A phenylalanine stands on a beta strand of the ribonuclease P protein subunit p14-like from Centruroides, offering an aromatic ring among lysines and arginines. With neighboring strands, a loop and a helical stretch, it forms the site considered here for a 126-residue nanobody.

Target sequence, possibly a single domain of the protein: MEFLEEASPYKDKEFCYLDVFLEFDRNYENEIDENHFKCIVVQALQQMFGIVGSAIDIDVLKYREEDRRAFLRCPGKKVEKVRIALTIFSSYENVNCCFRINKVTPDLTSLSKNT

Starting nanobody: QVQLQESGGGLVAAGGSLRLSCAASGNISELVAAGWYRQAPGKERELVASISLDGRTNYADSVKGRFTISRDNAKNTVYLAMASLKPEDTAVYYCAANDLESLSFGSNLLRDFVYWGQGTQVTVSS

In silico complex, binder last:
């Protein structure tokens, strides 16, 4: 039994949405397009939870390359796994980084509100 | 490319009921938010009701308890059931909607609507 799914505040919702930024220290200058950003998210899930994590259904609904900000959609019962994997992810291609999670919500219309 | 068409407006006596419909057509994948606005002569256009994809609703205080917004996702249609109508409800009623392509950073999908209908007149006689 996966205790993180039972602990999810949105386990009875079909989808949950995340507003996230991928931040590097000032030395990372490679371009990250939408497909690449999704690959990094999947890599974070795989690093934390292995193949089970990488199988979580993640959609990038919107991506802004300038500040590496994305709106993500995942199954509501998986949202705590996604949050944990993103929170712990700290390095990519030997450059320190972090995901900053600005919002987690089951309501798509509240996702885009805040700055 | 996306068109919204209102129907169901008309003349009704105070205390009566009407049901407005808004059908979306064109190259729209799925509505994620919709709303009804109204504008009386000489007044600013105001939000009457809104509904999100997951069914969450919001109402103006002046219509709360009398109006009900709903939708049929299979038909891409939004409804406004209006009961206990008052002369103050007389206005042109506009349908507004957003789809996934309307999503943007910093916008309010329940307020910053991209698609608009032409409007339908509702007149409530005293």
């Amino acid at each position: 039994m996966e205790f993180l799914e039972e602990a999810s505040p949105y386990k009875d919702k079909e989808f949950c949405y995340l507003d996230v930024f991928l931040e590097f220290d000032r030395n990372y200058e490679n371009e990250i397009d939408e497909n690449h950003f999704k690959c990094i998210v999947v890599q974070a899930l795989q690093q934390m939870f292995g193949i089970v994590g990488s199988a979580i259904d993640i959609d990038v609904l919107k991506y802004r390359e300038e500040d590496r900000r994305a709106f993500l959609r995942c199954p509501g019962k998986k949202v705590e796994k996604v949050r944990i994997a993103l929170t712990i992810f700290s390095s990519y291609e030997n450059v320190n980084c972090c995901f900053r999670i600005n919002k987690v919500t089951p309501d798509l219309t509240s996702l885009s509100k805040n700055t | 490319q996306v068109q919204l068409q209102e129907s169901g407006g008309g003349l009704v006596a105070a205390g009566g009921s009407l049901r407005l419909s808004c059908a979306a057509s064109g190259n729209i994948s799925e509505l994620v938010a919709a709303g009804w606005y109204r504008q009386a002569p000489g007044k600013e256009r105001e939000l009457v009701a809104s509904i999100s994809l997951d069914g969450r609703t919001n109402y103006a205080d002046s219509v709360k308890g009398r109006f009900t917004i709903s939708r049929d996702n299979a038909k891409n249609t939004v409804y406004l059931a209006m009961a206990s109508l008052k002369p103050e409800d007389t206005a042109v009623y506009y349908c507004a909607a957003n789809d996934l392509e309307s999503l943007s950073f910093g916008s309010n999908l329940l307020r910053d609507f991209v698609y608009w209908g032409q409007g339908t007149q509702v007149t409530v006689s005293s």

All structures and verdicts on binding are computed, and none has been tested by experiment. Residues are numbered sequentially along each chain, not by an antibody scheme. Each step makes replacements in the working design, the best nanobody so far, and is judged against it. The starting nanobody cannot be placed reliably on the target.

## Step 1: Polar groups in CDR1 and CDR3

A33N with N108D is disfavored by the calculation. One replacement enlarges a CDR1 alanine to an amide, and the other charges CDR3. Neither parent nor variant has a dependable pose, so contacts cannot explain the difference.

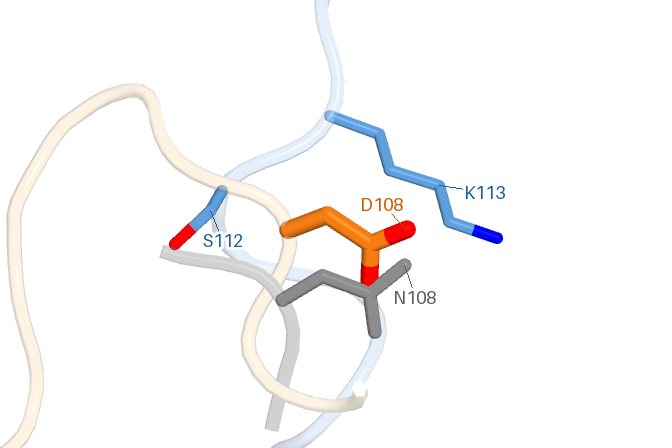
N108D near target S112 and K113, with the old side chain in gray, the new in orange and target residues in blue. Throughout, dashed lines are the polar contacts of just the one model drawn; the text counts only contacts that most of the models share.

## Step 2: Bulk and charge in CDR3

F105W, G106D and N108R together are inferior by the score. They add a larger ring and two charges, and remove a flexible glycine. Placement remains uncertain, and the starting sequence is kept.

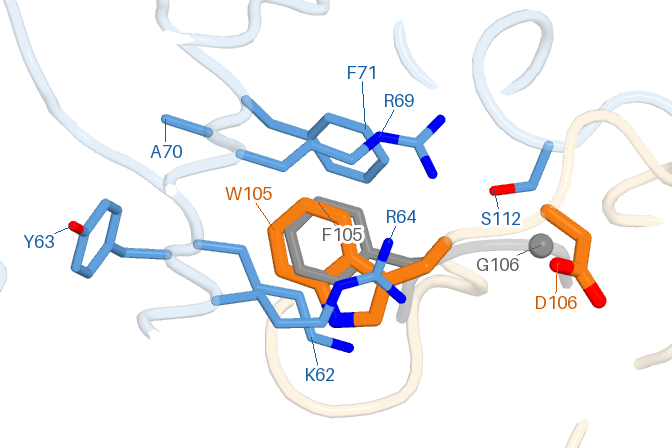
F105W and G106D beside target K62, Y63, R64, R69, A70, F71 and S112.

## Step 3: Beta-branching in CDR3

The calculation favors S102T, L103I and N108D, which become the working design. A credible pose now appears. Binder I103 rests against target L61, F71 and L108, and its backbone hydrogen-bonds to target K62. Binder D108 meets target K113, while T102 finds no lasting partner. Beta-branched residues suit extended backbones and may settle the loop against the strand, though no replacement is isolated.

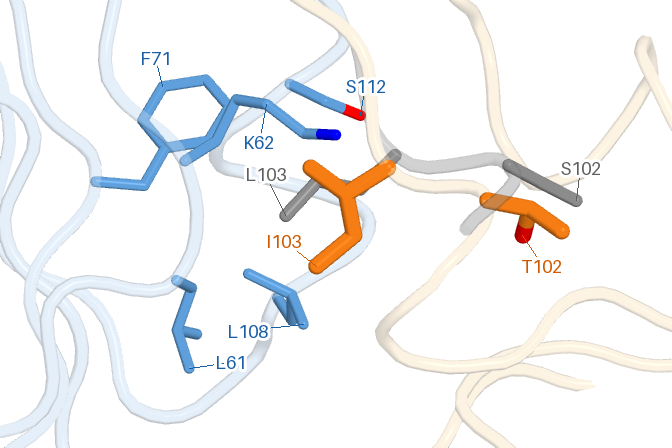
L103I and S102T with target L61, K62, F71, L108 and S112.

## Step 4: Two tyrosines

S52Y with G106Y is strongly disfavored by the calculation. In the working design, S52 of CDR2 lies against target T109, and G106 shares a main-chain hydrogen bond with target S112. The variant has no reliable pose, possibly because rings crowd places where small residues approach the target closely.

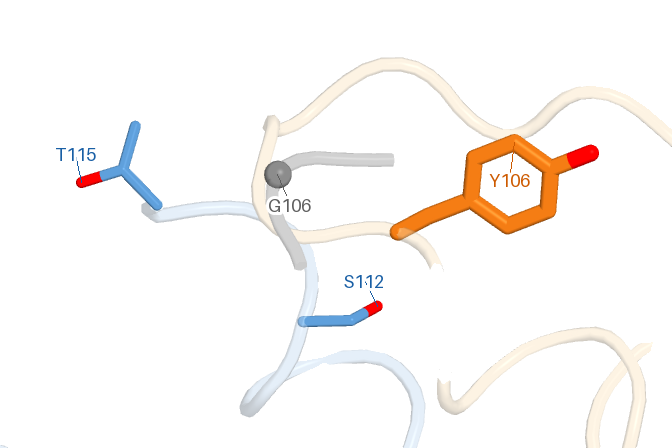
G106Y, laid onto the earlier pose, near target S112 and T115.

## Step 5: Hydrophobic shapes in CDR3

By the score, I103L with F105V is far inferior, and the pose dissolves. Binder I103 had engaged target L61, K62, F71 and L108, while F105 spread across target K62, Y63, R64, R69, A70 and F71. Valine probably cannot cover that surface of ring and long side-chain stems, although the return to leucine at 103 may also cost.

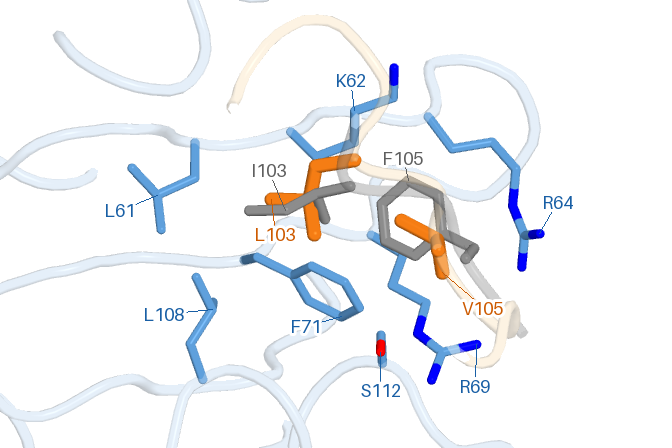
F105V and I103L with target L61, K62, R64, R69, F71, L108 and S112.

## Step 6: Glycine and proline

The pair R56G and L110P is heavily disfavored. Binder R56 had formed a salt bridge with target D107, and binder L110 had leaned on target T109; the variant cannot be placed with confidence. Glycine loosens a backbone and proline constrains it, so either might disturb its loop.

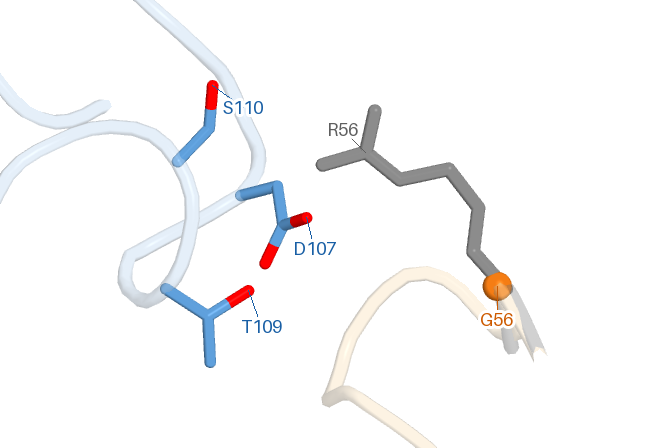
R56G, laid onto the earlier pose, near target D107, T109 and S110.

## Step 7: More polarity in CDR3

L100N and S107D prove far inferior by the score, leaving no trustworthy pose. Binder L100 had covered target L61, and the backbone of S107 had hydrogen-bonded to target S112. Asparagine is a poor partner for leucine, and aspartate may be costly to shield from water here.

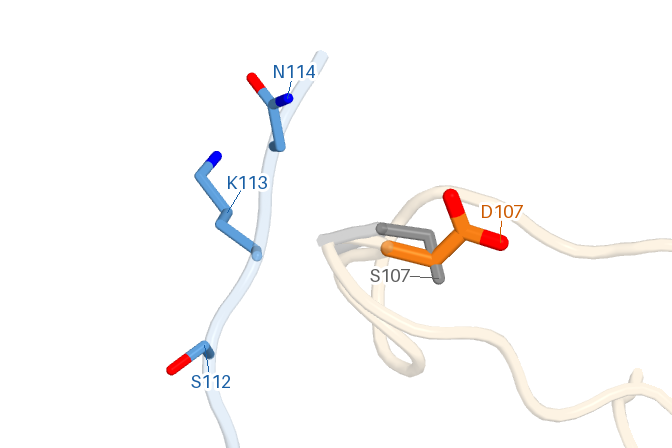
S107D beside target S112, K113 and N114.

## Step 8: Two CDR3 serines

S104E with S107M is favored by the calculation and carried forward. Where S104 only grazed target F71 and S112, E104 forms a salt bridge with target K62. Binder M107 keeps the backbone bond to target S112 and adds main-chain pairing with S112 and K113. Binder D108 gains a salt bridge to target K113, although I103 loses its bond to K62. Pairing acids with these lysines plausibly contributes to the gain.

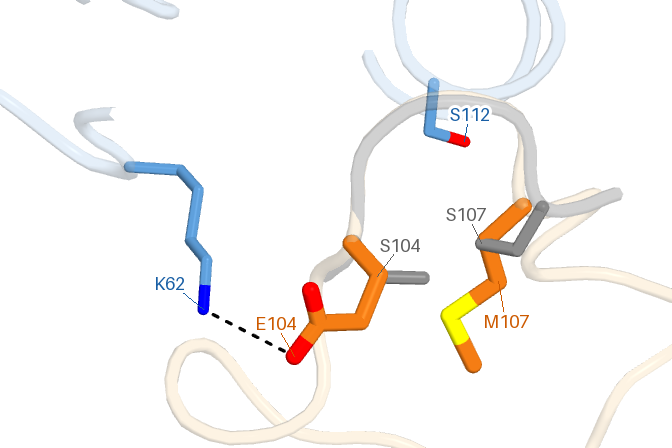
S107M and S104E with target K62 and S112.

## Step 9: An aspartate and two hydrophobic residues

The calculation strongly disfavors D54V, I103N and F105V, and finds no dependable pose. Removing binder D54 ends a close approach of like charges with target D107. However, I103 had rested on target F71 and L108, and F105 on the strand surface around F71. As in step 5, changing both probably strips away too much nonpolar contact.

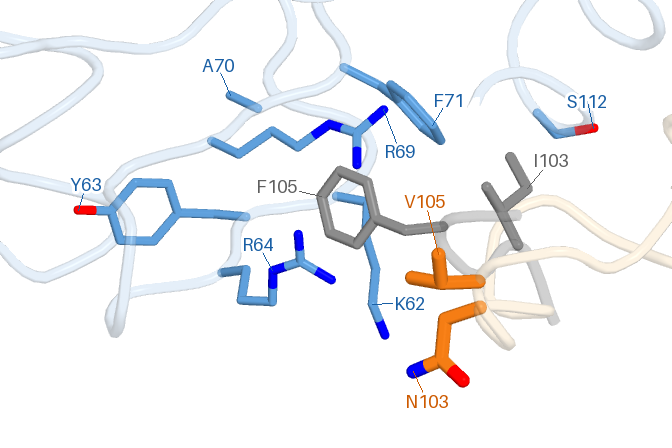
F105V and I103N, laid onto the earlier pose, with target K62, Y63, R64, R69, A70, F71 and S112.

## Step 10: Shorter side chains

R56V, E101D and L110A are superior by the score and enter the working design. Binder V56 simply rests on target D107, giving up arginine's salt bridge there and its hydrogen bond to target T109. Binder A110 still touches T109, and position 101 remains unengaged.

Nearby, binder D54 now lies against target Y17 and hydrogen-bonds to it and to the backbone of target L108. This closer fit may outweigh the losses, which also include the binder's L100 contact with target L61, its I103 contact with target L108 and its D108 salt bridge.

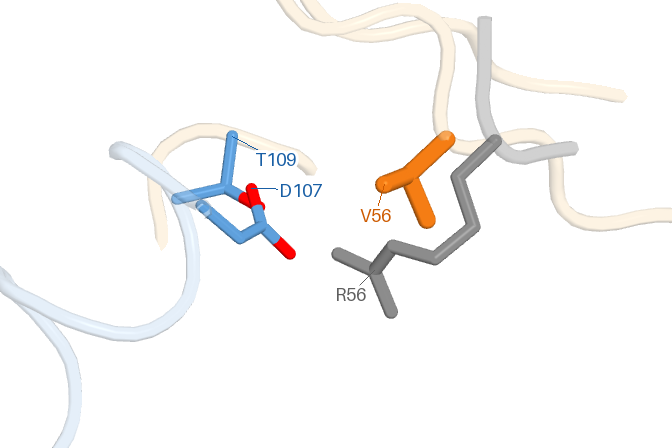
R56V beside target D107 and T109.

## Step 11: An amide and a hydroxyl

A33N with F113Y is inferior by the score. Binder N33 sits against target T109, which alanine only brushed, and neither ring at 113 holds a target contact. Binder G106 and M107 lose main-chain pairing with target S112, and A110 leaves T109, suggesting a shift in CDR3.

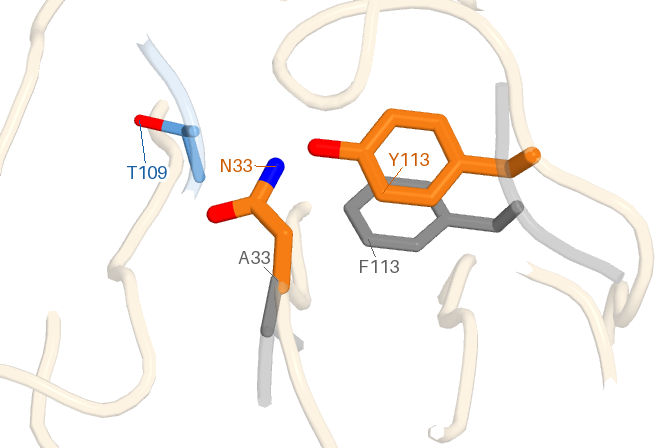
A33N and F113Y, with target T109.

## Step 12: The same pair with an alanine

A33N, F113Y and V114A are strongly disfavored. Binder N33 now only skims target T109, and positions 113 and 114 stay unengaged. Binder L100 regains target L61, but D54 loses its bond to the target L108 backbone, V56 leaves target D107, and M107 loses main-chain pairing with target S112. Only V114A separates this from step 11, so the valine may support the loop from within.

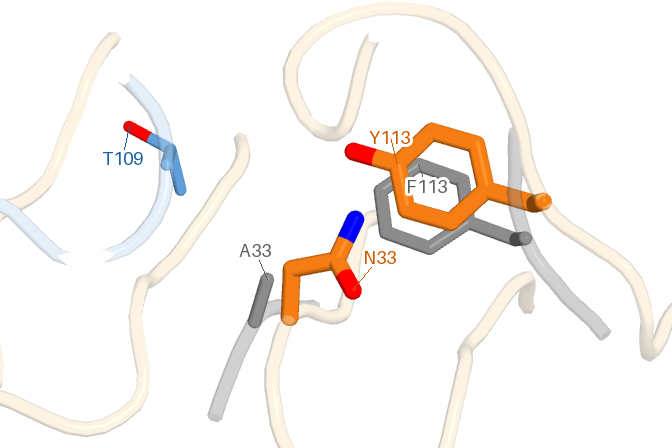
A33N and F113Y in this variant, with target T109.

## Step 13: Trimming CDR1 and CDR3

The calculation disfavors E30S with I103V. Serine forfeits the salt bridge from binder E30 to target R73. Binder V103 keeps target F71 but lacks the contact and backbone bond that I103 makes with target K62 in the working design. Although binder L100 regains target L61, D54 loses its hold on target Y17 and L108. Either shortening could be responsible.

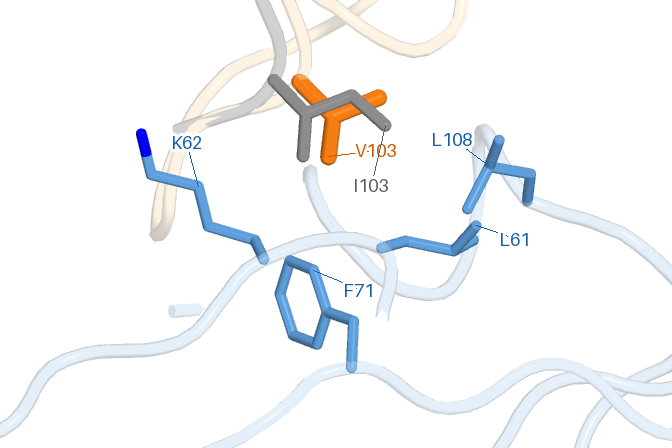
I103V with target L61, K62, F71 and L108.

## Step 14: A charge reversal and two rings

E30K, D54H and V56Y come out inferior by the score. Lysine cannot pair with target R73 as E30 does. Binder H54 preserves the Y17 contacts and avoids the like charge of target D107, but misses the target L108 backbone. Binder Y56 still rests on D107. Binder S52 and L100 gain contact with target T109 and L61 respectively, while CDR3 loses main-chain pairing with target S112 and K113. The broken salt bridge, shared with step 13, is a plausible cause.

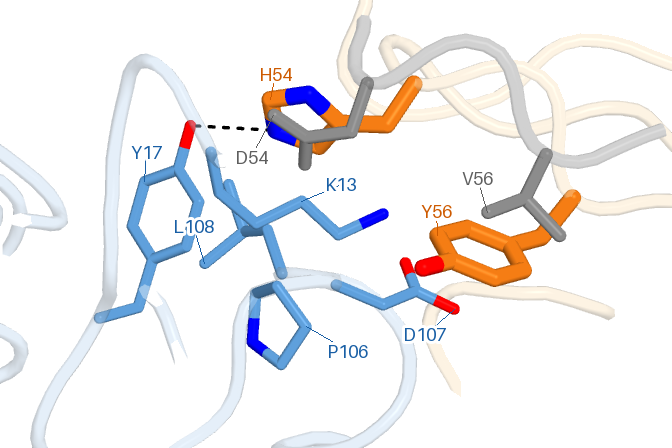
D54H and V56Y with target K13, Y17, P106, D107 and L108.

## Step 15: Changes in all three loops

V32L, V56F and D108Q are far inferior by the score, with no reliable placement. Binder V32 had touched target L108, V56 target D107, and D108 target K113. Since tyrosine at 56 retained a pose, a ring there seems an insufficient explanation; crowding at 32 or the lost charge may matter.

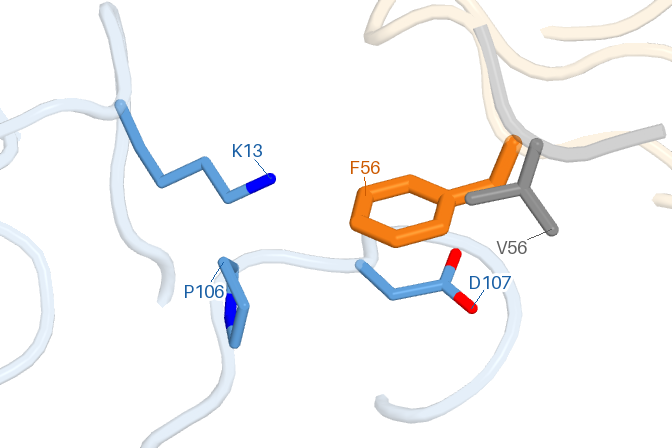
V56F near target K13, P106 and D107.

## Step 16: Two acids and a glycine

The calculation weighs heavily against D54G, E104W and G106R, and the pose is lost. Binder D54 had bonded to target Y17 and L108, E104 to target K62, and G106 to target S112. Removing both acids while bringing arginine toward a basic surface probably spoils the charge match.

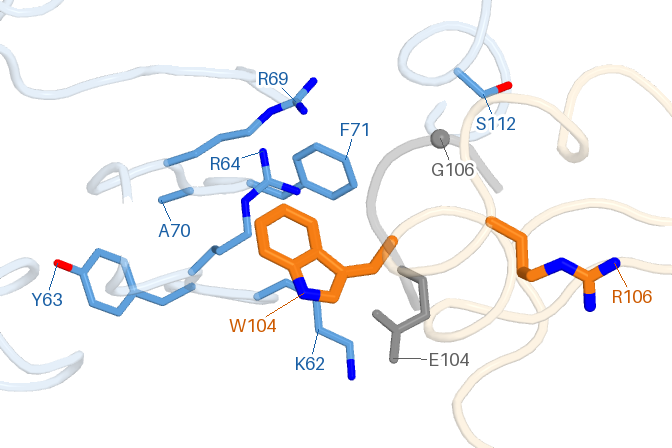
E104W and G106R with target K62, Y63, R64, R69, A70, F71 and S112.

## Step 17: CDR1 and the base of CDR3

A33N with N98L is favored by the calculation and retained. Binder N33 settles against target T109, which alanine scarcely reached, and L100 recovers target L61. Main-chain pairing of binder G106 and M107 with the target S112–K113 stretch disappears, so it seems dispensable. A33N also appears in three disfavored variants, which points toward N98L or the combination. Position 98 holds no target contact before or after, so any effect is presumably indirect.

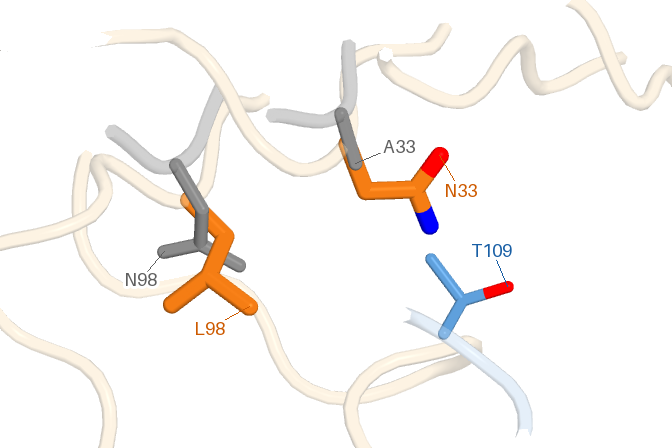
A33N and N98L, with target T109.

## Step 18: Tryptophan and leucine

L53W with M107L is far inferior by the score and cannot be placed dependably. Binder L53 had only skirted target Y17 and R73, and M107 had bonded to target S112 through its backbone. Tryptophan may be too large, or leucine may alter the loop; the contacts do not decide.

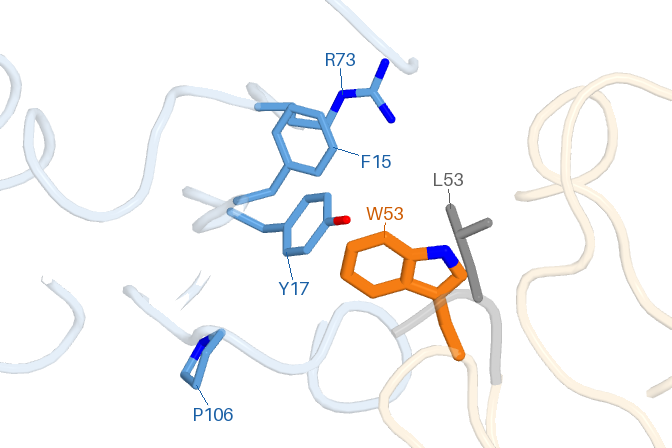
L53W near target F15, Y17, R73 and P106.

## What the predictions favor

The best design is that of step 17, which also carries the replacements of steps 3, 8 and 10. It is far superior to the start by the score, and its predicted interface is confident.

Final nanobody: QVQLQESGGGLVAAGGSLRLSCAASGNISELVNAGWYRQAPGKERELVASISLDGVTNYADSVKGRFTISRDNAKNTVYLAMASLKPEDTAVYYCAALDLDTIEFGMDLARDFVYWGQGTQVTVSS

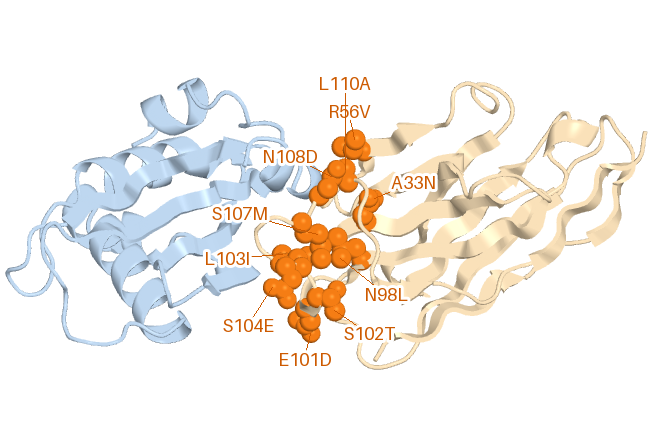
The final complex, with the target in pale blue, the binder in pale orange and side chains that differ from the start as orange spheres.

The predictions favor a hydrophobic CDR3 laid across the strands around target F71. In the binder, this means phenylalanine at 105, isoleucine at 103, and leucine at 100 against target L61. Binder L109, never varied, lies against target L108, T109 and S112, and its backbone, like that of M107, bonds to S112.

Acidic binder residues complement this core: E30 pairs with target R73, E104 with target K62, and D54 bonds to target Y17 and the L108 backbone despite the nearby D107. Compact side chains at binder 32, 33 and 56 suit target L108, T109 and D107 respectively.

The calculation argues against replacing the residues at 103 and 105, removing those acids, enlarging G106, or shortening V114 even though it has no steady target contact. Because the replacements come in groups, most of these preferences remain inferences about predicted binding.